Minibinder design against a DUF309 protein from Desulfovibrio subterraneus

The surface this binder covers on the DUF309 domain-containing protein is mostly helical. It has a nonpolar, histidine-bordered middle, with arginines along one side and a mix of acidic and basic residues on the other. The 74-residue minibinder meets it with its first helix, its second and third strands and nearby loops. All structures and binding outcomes here are computed, not measured.

Target sequence: MTAAGRTAKHAHLSAPLSEAERHLLTDEGIRLWNQGAWFACHEAFEALWMAETEQHRDVYKALIQMAAAMHHAERGNNTGAARLFNRACHLLQMRTTSADAAIGIDLVPALHWLQSVVHIVNEANTTTSPPPFRLKRL

Starting binder: KKLFIKVSKENANEFEDELYKVLDDNGFDFVYFIIPKEGSKSYYFRIRTDDPEAVLEVLKKSEVFKLVKSVEIN

At the start, binder V31 and F33 fill the nonpolar middle, helix 1 faces target R83 and R87, and binder R46 and R48 pair with target E46. Replacements always refer to the binder, and each round is compared with the incumbent, the best design so far.

As a result of Y20V/I34S, predicted affinity is neither gained nor lost. V20 touches target R83 where the tyrosine lay against R87, and S34 trades nonpolar contact with target H72 for a hydrogen bond. Neither large side chain seems essential, and the starting design stays.

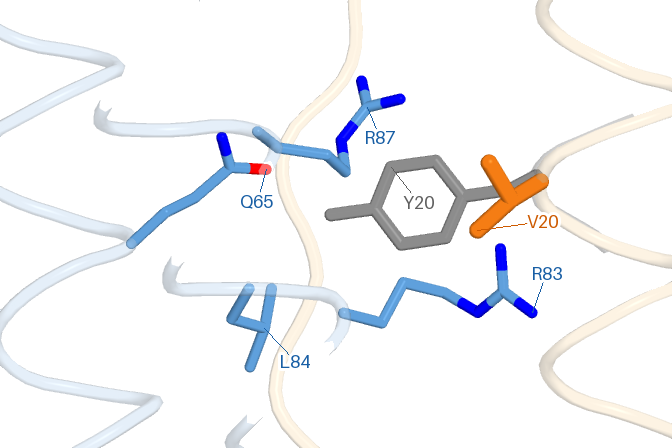
Y20V near target R83, L84 and R87, with the old side chain gray, the new one orange and the target's residues blue. Each close-up shows one of several predicted models, with close polar atoms joined by dashes; a bond that most other predictions lack is treated as absent in the text.

Applied to the starting binder, E16D/F30R/I34V is predicted to be severely detrimental. No reliable pose emerges, so the contacts offer no explanation. A shorter acid at 16 may fall short of target R83, and R30 puts positive charge where the binder backbone accepts a hydrogen bond from target K61, but both ideas are conjecture.

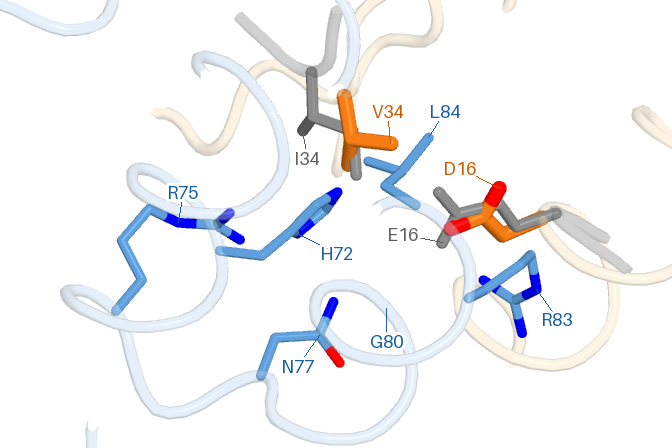
E16D and I34V laid onto the earlier design's pose, near target H72, R75 and R83.

For D17S/Y20K/I34T, the predicted outcome is a large loss of affinity, and again the complex cannot be placed with confidence. The variant removes the acid that paired with target R83 and puts a lysine where Y20 met target R87, so charge repulsion is a plausible cause.

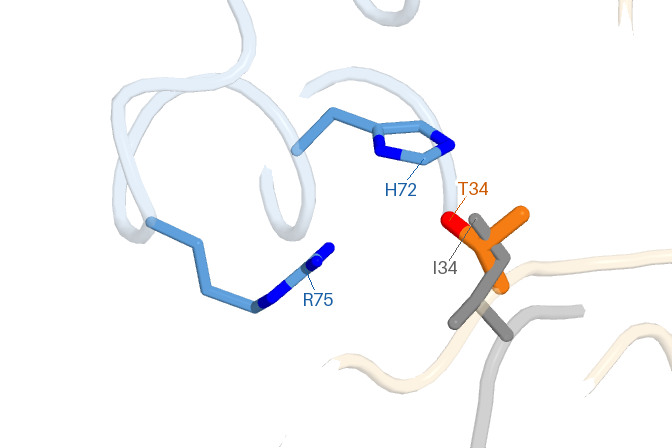
I34T laid onto the earlier design's pose, beside target H72 and R75.

Variant D17N/I34E/I35F is modelled as equivalent to the incumbent. N17 keeps hold of target R83 by a hydrogen bond in place of a salt bridge. E34 hydrogen-bonds to target H72 and, through the backbone, to H71, while F35 rests on target F39, which the isoleucine only grazed. The added contacts bring no net benefit, and nothing is carried forward.

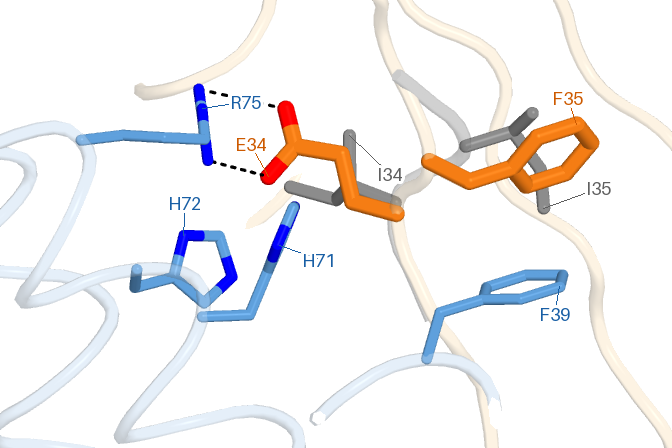
I34E and I35F with target F39, H71, H72 and R75.

For Y20E/I34V, we'd expect binding to be much stronger than the incumbent's. Where the tyrosine only leaned on target R87, E20 lies against R83 and R87 and forms salt bridges with both. V34 keeps the contact with target H72 and adds a backbone hydrogen bond to H71. Elsewhere, binder N13 reaches target N77, F33 reaches target W38 and D50 pairs with target R57, although E16 lets go of R83. An acid between two arginines is the likeliest source of the gain, but the replacements are not separated. This variant becomes the incumbent.

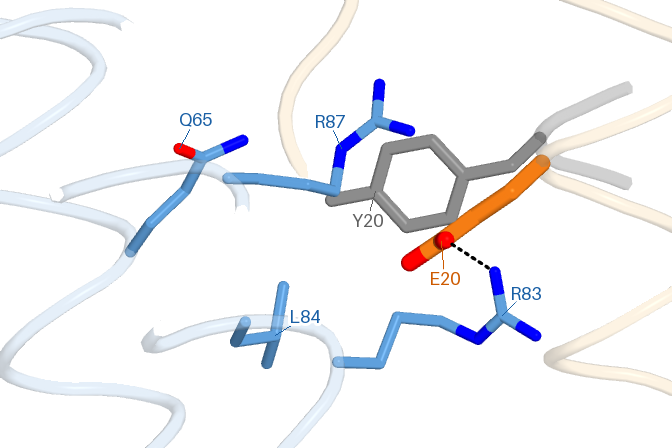
Y20E with target Q65, R83, L84 and R87.

As a result of F33H/D50N, much of the predicted affinity is lost, and the pose shifts. F33 sat among target W38, F39, H42, A68 and H71; the smaller, more polar histidine no longer reaches W38. N50 gives up the salt bridge to target R57 and most of the contact with target L13. The links from binder N13 to target N77 and from D29 to target K61 also break. Either replacement could be responsible.

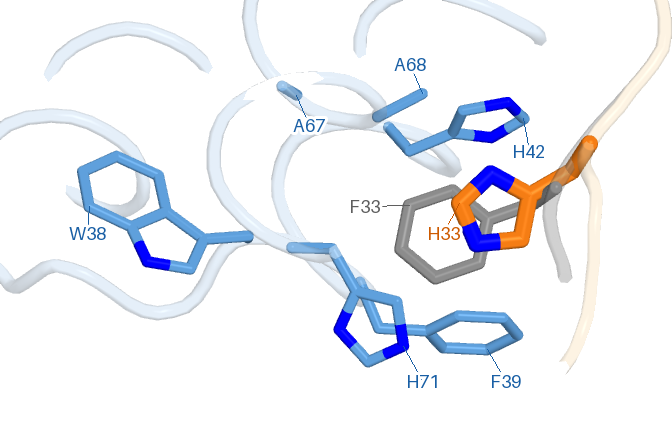
F33H among target W38, F39, H42, A68 and H71.

Applied alone, D17E is predicted to be highly beneficial. The aspartate already formed a salt bridge with target R83, and the glutamate keeps it while also lying along the arginine. Its extra methylene probably permits a closer fit. Binder F28 picks up target R6, while the F30 backbone bond to target K61 and the I35 contact with target F39 lapse. D17E joins the incumbent.

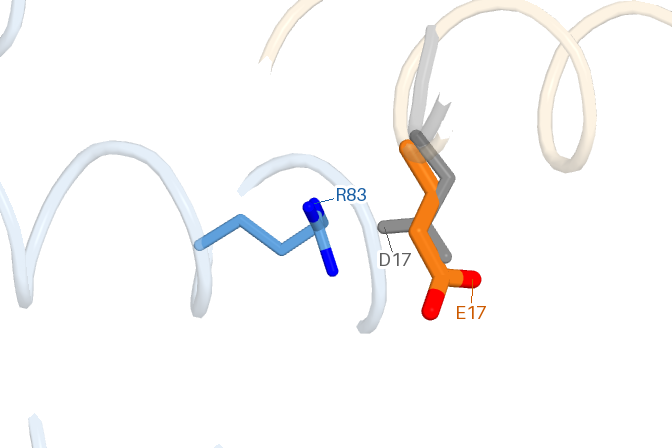
D17E beside target R83.

For A12E/D24E/T49S, the predicted outcome is a gain of affinity. A12 had no lasting contact, whereas E12 forms a salt bridge with target R75 and a hydrogen bond with N77. E24 pairs with target R87 as the aspartate did, and S49, like the threonine, only skims the target. Binder N13 now touches target T79, the F30 and I35 contacts return, and F28 leaves target R6. E12 looks like the main contributor, though that is an inference, and all three replacements are carried forward.

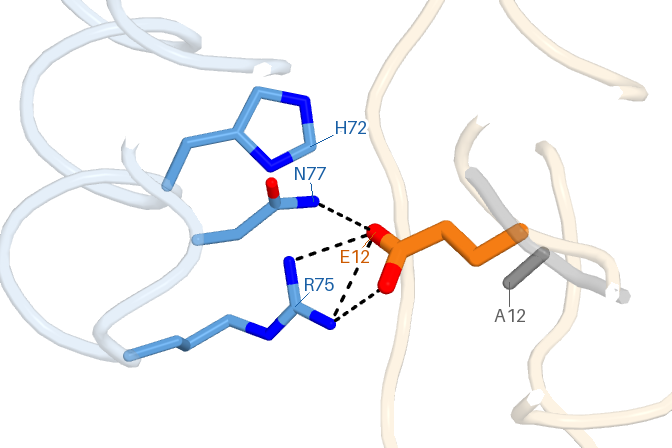
A12E with target H72, R75 and N77.

Variant E12S/E16L/Y32L is modelled as a badly compromised binder. S12 loses the bonds to target R75 and N77. L16 cannot make the glutamate's hydrogen bond to target H72 and hardly reaches R83, and L32 falls short of target L84, where the tyrosine rested. Each replacement removes contact, so the blame cannot be assigned to one.

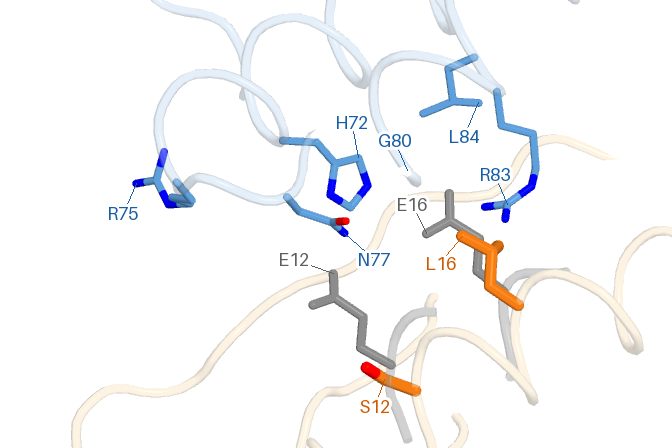
E16L and E12S facing target H72, R75, N77 and R83.

For F30Q/F33M/R46N, we'd expect weaker binding than the incumbent's. Q30 retains the backbone bond to target K61. M33 occupies the phenylalanine's pocket but misses target W38, as histidine did. N46 abandons the arginine's hydrogen bond to target H42 and its salt bridges to target E43 and E46. Binder K2 takes up those acids, evidently without making good the combined loss.

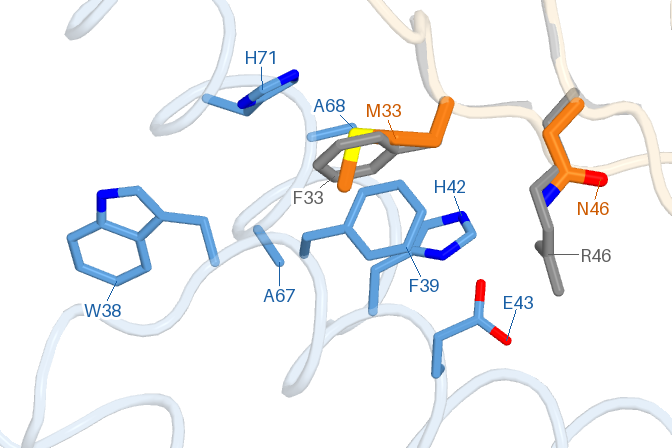
F33M and R46N with target W38, F39, H42, E43 and H71.

As a result of P36V, predicted affinity is essentially unchanged. The proline touched target H71 and R75, and the valine keeps only R75. This loop position seems to need neither the ring nor the H71 contact, but the incumbent stays as it is.

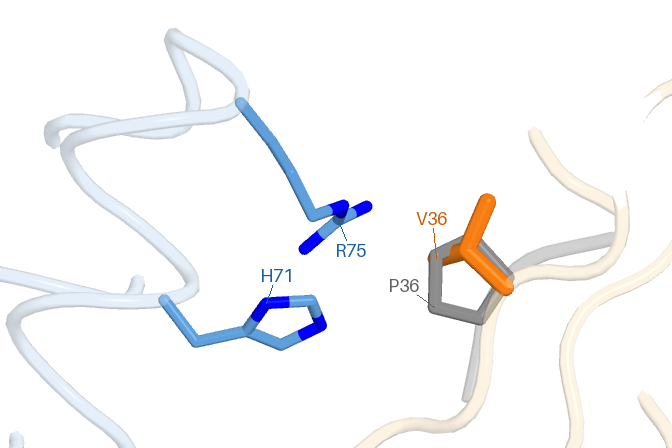
P36V beside target H71 and R75.

Applied to the incumbent, E16I/E24N/R48L is predicted to be very damaging. I16 loses the hydrogen bond to target H72, N24 no longer engages target R87, and L48 adds contact with target W49 but forfeits the salt bridge to target E46. The unchanged E17 and E20 also loosen their hold on the target arginines. Extra nonpolar contact appears to be a poor exchange for these charged side chains.

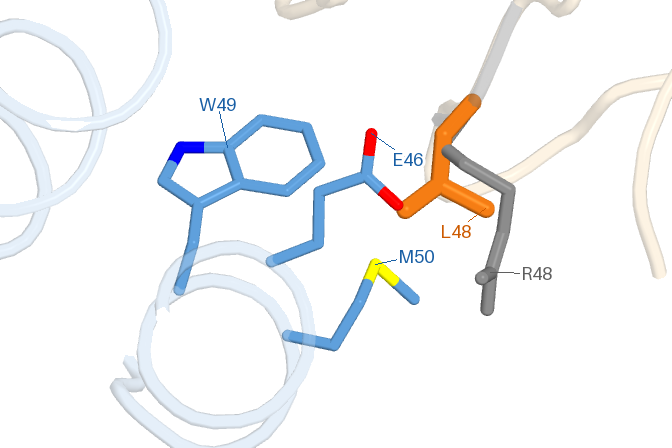
R48L with target E46, W49 and M50.

For E12Q/E20Q, the predicted outcome is a loss of affinity. Q12 still hydrogen-bonds to target N77 and Q20 still lies against target R83 and R87, but the salt bridges at both positions are gone. Because glutamine has nearly the shape of glutamate, this is good evidence that charge itself matters at one or both sites.

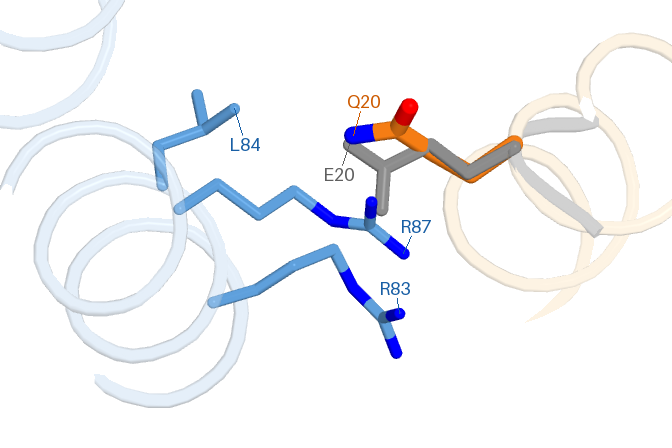
E20Q with target R83, L84 and R87.

Variant N13L/V31L is modelled as a poorer binder than the incumbent. Leucine at binder position 13 loses the hydrogen bond to target N77 and the contact with T79. L31 meets the same target W49, K61 and I64 as the valine. Binder E17 also loses its salt bridge to target R83, and E20 some contact with R87, so either the missing hydrogen bond or the extra bulk at 31 may unsettle the fit.

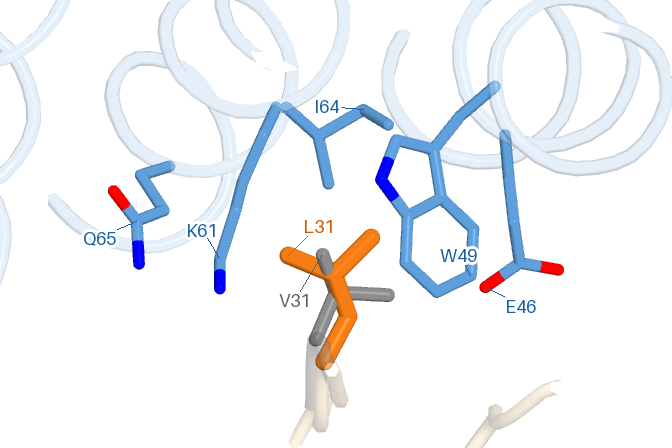
V31L among target E46, W49, K61 and I64.

For P36E/Y43H/R48K, we'd expect binding on par with the incumbent's. E36 gives up target H71 but forms a salt bridge with R75, and binder H43 hydrogen-bonds to that same arginine, which the tyrosine only brushed. K48 preserves the salt bridge to target E46 and adds contact with W49. Lysine seems an adequate substitute, while further bonds to R75, already paired with binder E12, bring no evident gain. None is kept.

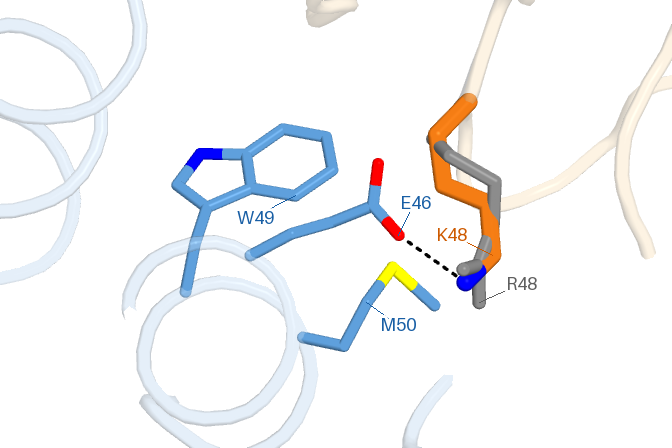
R48K with target E46, W49 and M50.

As a result of E17R/D29E/Y43L, the predicted affinity holds about level, and the incumbent stands. R17 still lies against target R83 without a salt bridge. E29 keeps target R57, loses K61 and W49, and escapes the like charge of target D58. L43 is as marginal as the tyrosine. The contacts do not readily explain why the charge reversal is tolerated. Reach may matter more than charge at 17, or relief from D58 may offset a loss.

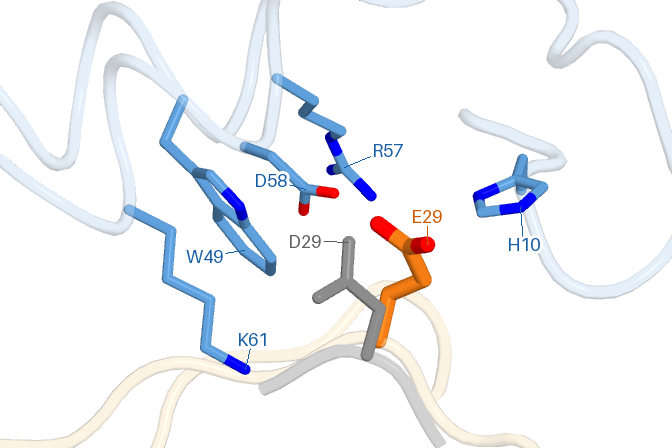
D29E near target W49, R57, D58 and K61.

Applied alone, Y43V is predicted to be neutral for binding. Both side chains make only glancing contact with target R75, which suggests that position 43 contributes little in the incumbent. The tyrosine stays.

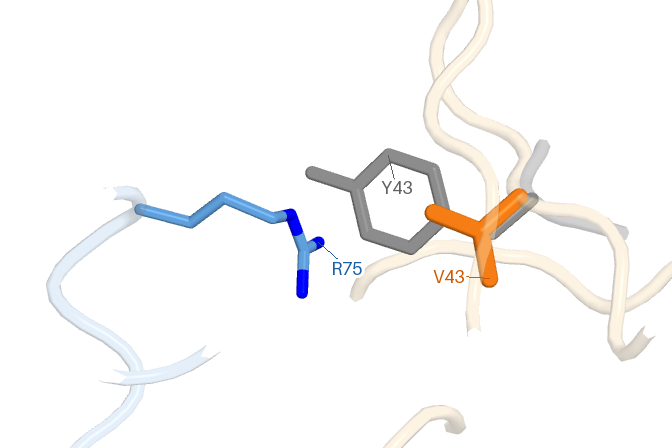
Y43V near target R75.

For R48Y, the predicted outcome is a drop in affinity. The tyrosine still covers target E46 and M50 but cannot form the salt bridge to E46. Binder D29 also loses target K61 and Y32 loses target L84, and new contacts with target R6 and K9 do not compensate. Taken with the lysine and leucine variants, this single replacement points to a need for positive charge at 48.

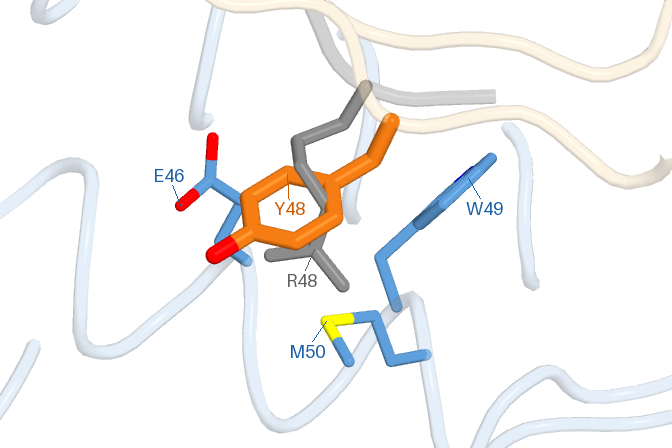
R48Y with target E46, W49 and M50.

Variant F30V/P36R is modelled as a far weaker binder. V30 keeps the backbone bond to target K61, though neighboring D29 slips off target W49. R36 makes no sustained contact where the proline touched target H71 and R75. Since valine and glutamate are tolerated at 36, repulsion from R75 is a reasonable suspect. Losing F30 may also matter, as every variant that replaces it fares worse.

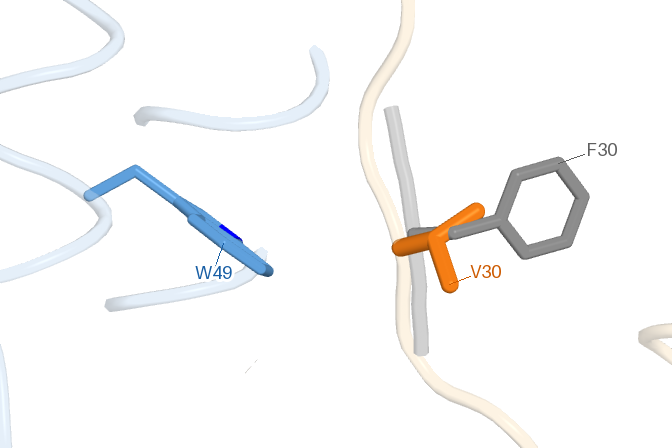
F30V near target W49.

The best design is therefore the incumbent carrying A12E/D17E/Y20E/D24E/I34V/T49S. It is predicted to bind far better than the start, with a confidently modelled interface.

Final binder: KKLFIKVSKENENEFEEELEKVLEDNGFDFVYFVIPKEGSKSYYFRIRSDDPEAVLEVLKKSEVFKLVKSVEIN

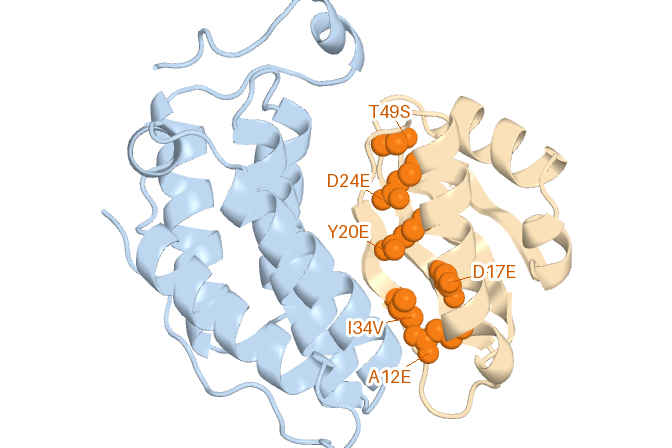
The whole final complex, with the target pale blue, the binder pale orange and the side chains that differ from the start as orange spheres.

Against this target, the predictions favor a row of glutamates on binder helix 1: E12 for target R75 and N77, E16 for H72, and E17, E20 and E24 for R83 and R87. The case for charge is clearest for 12 and 20 taken together, while at 17 length may count for more. A hydrogen-bonding N13 completes this face. In the middle, they favor a compact V31 against target W49 and I64, and a phenylalanine at 33 that reaches target W38. On the other side, they favor arginine at binder 46 and arginine or lysine at 48 for target E43 and E46, with acids at 29 and 50 for target R57. Positions 34 and 43 accept varied side chains.

The predictions argue against removing the charge at 48, putting aliphatic residues at 13 or 16, placing basic residues at 20 or 36, and replacing F30 or F33. Only the warning about 48 rests on a single replacement; the others come from combined changes and are less certain.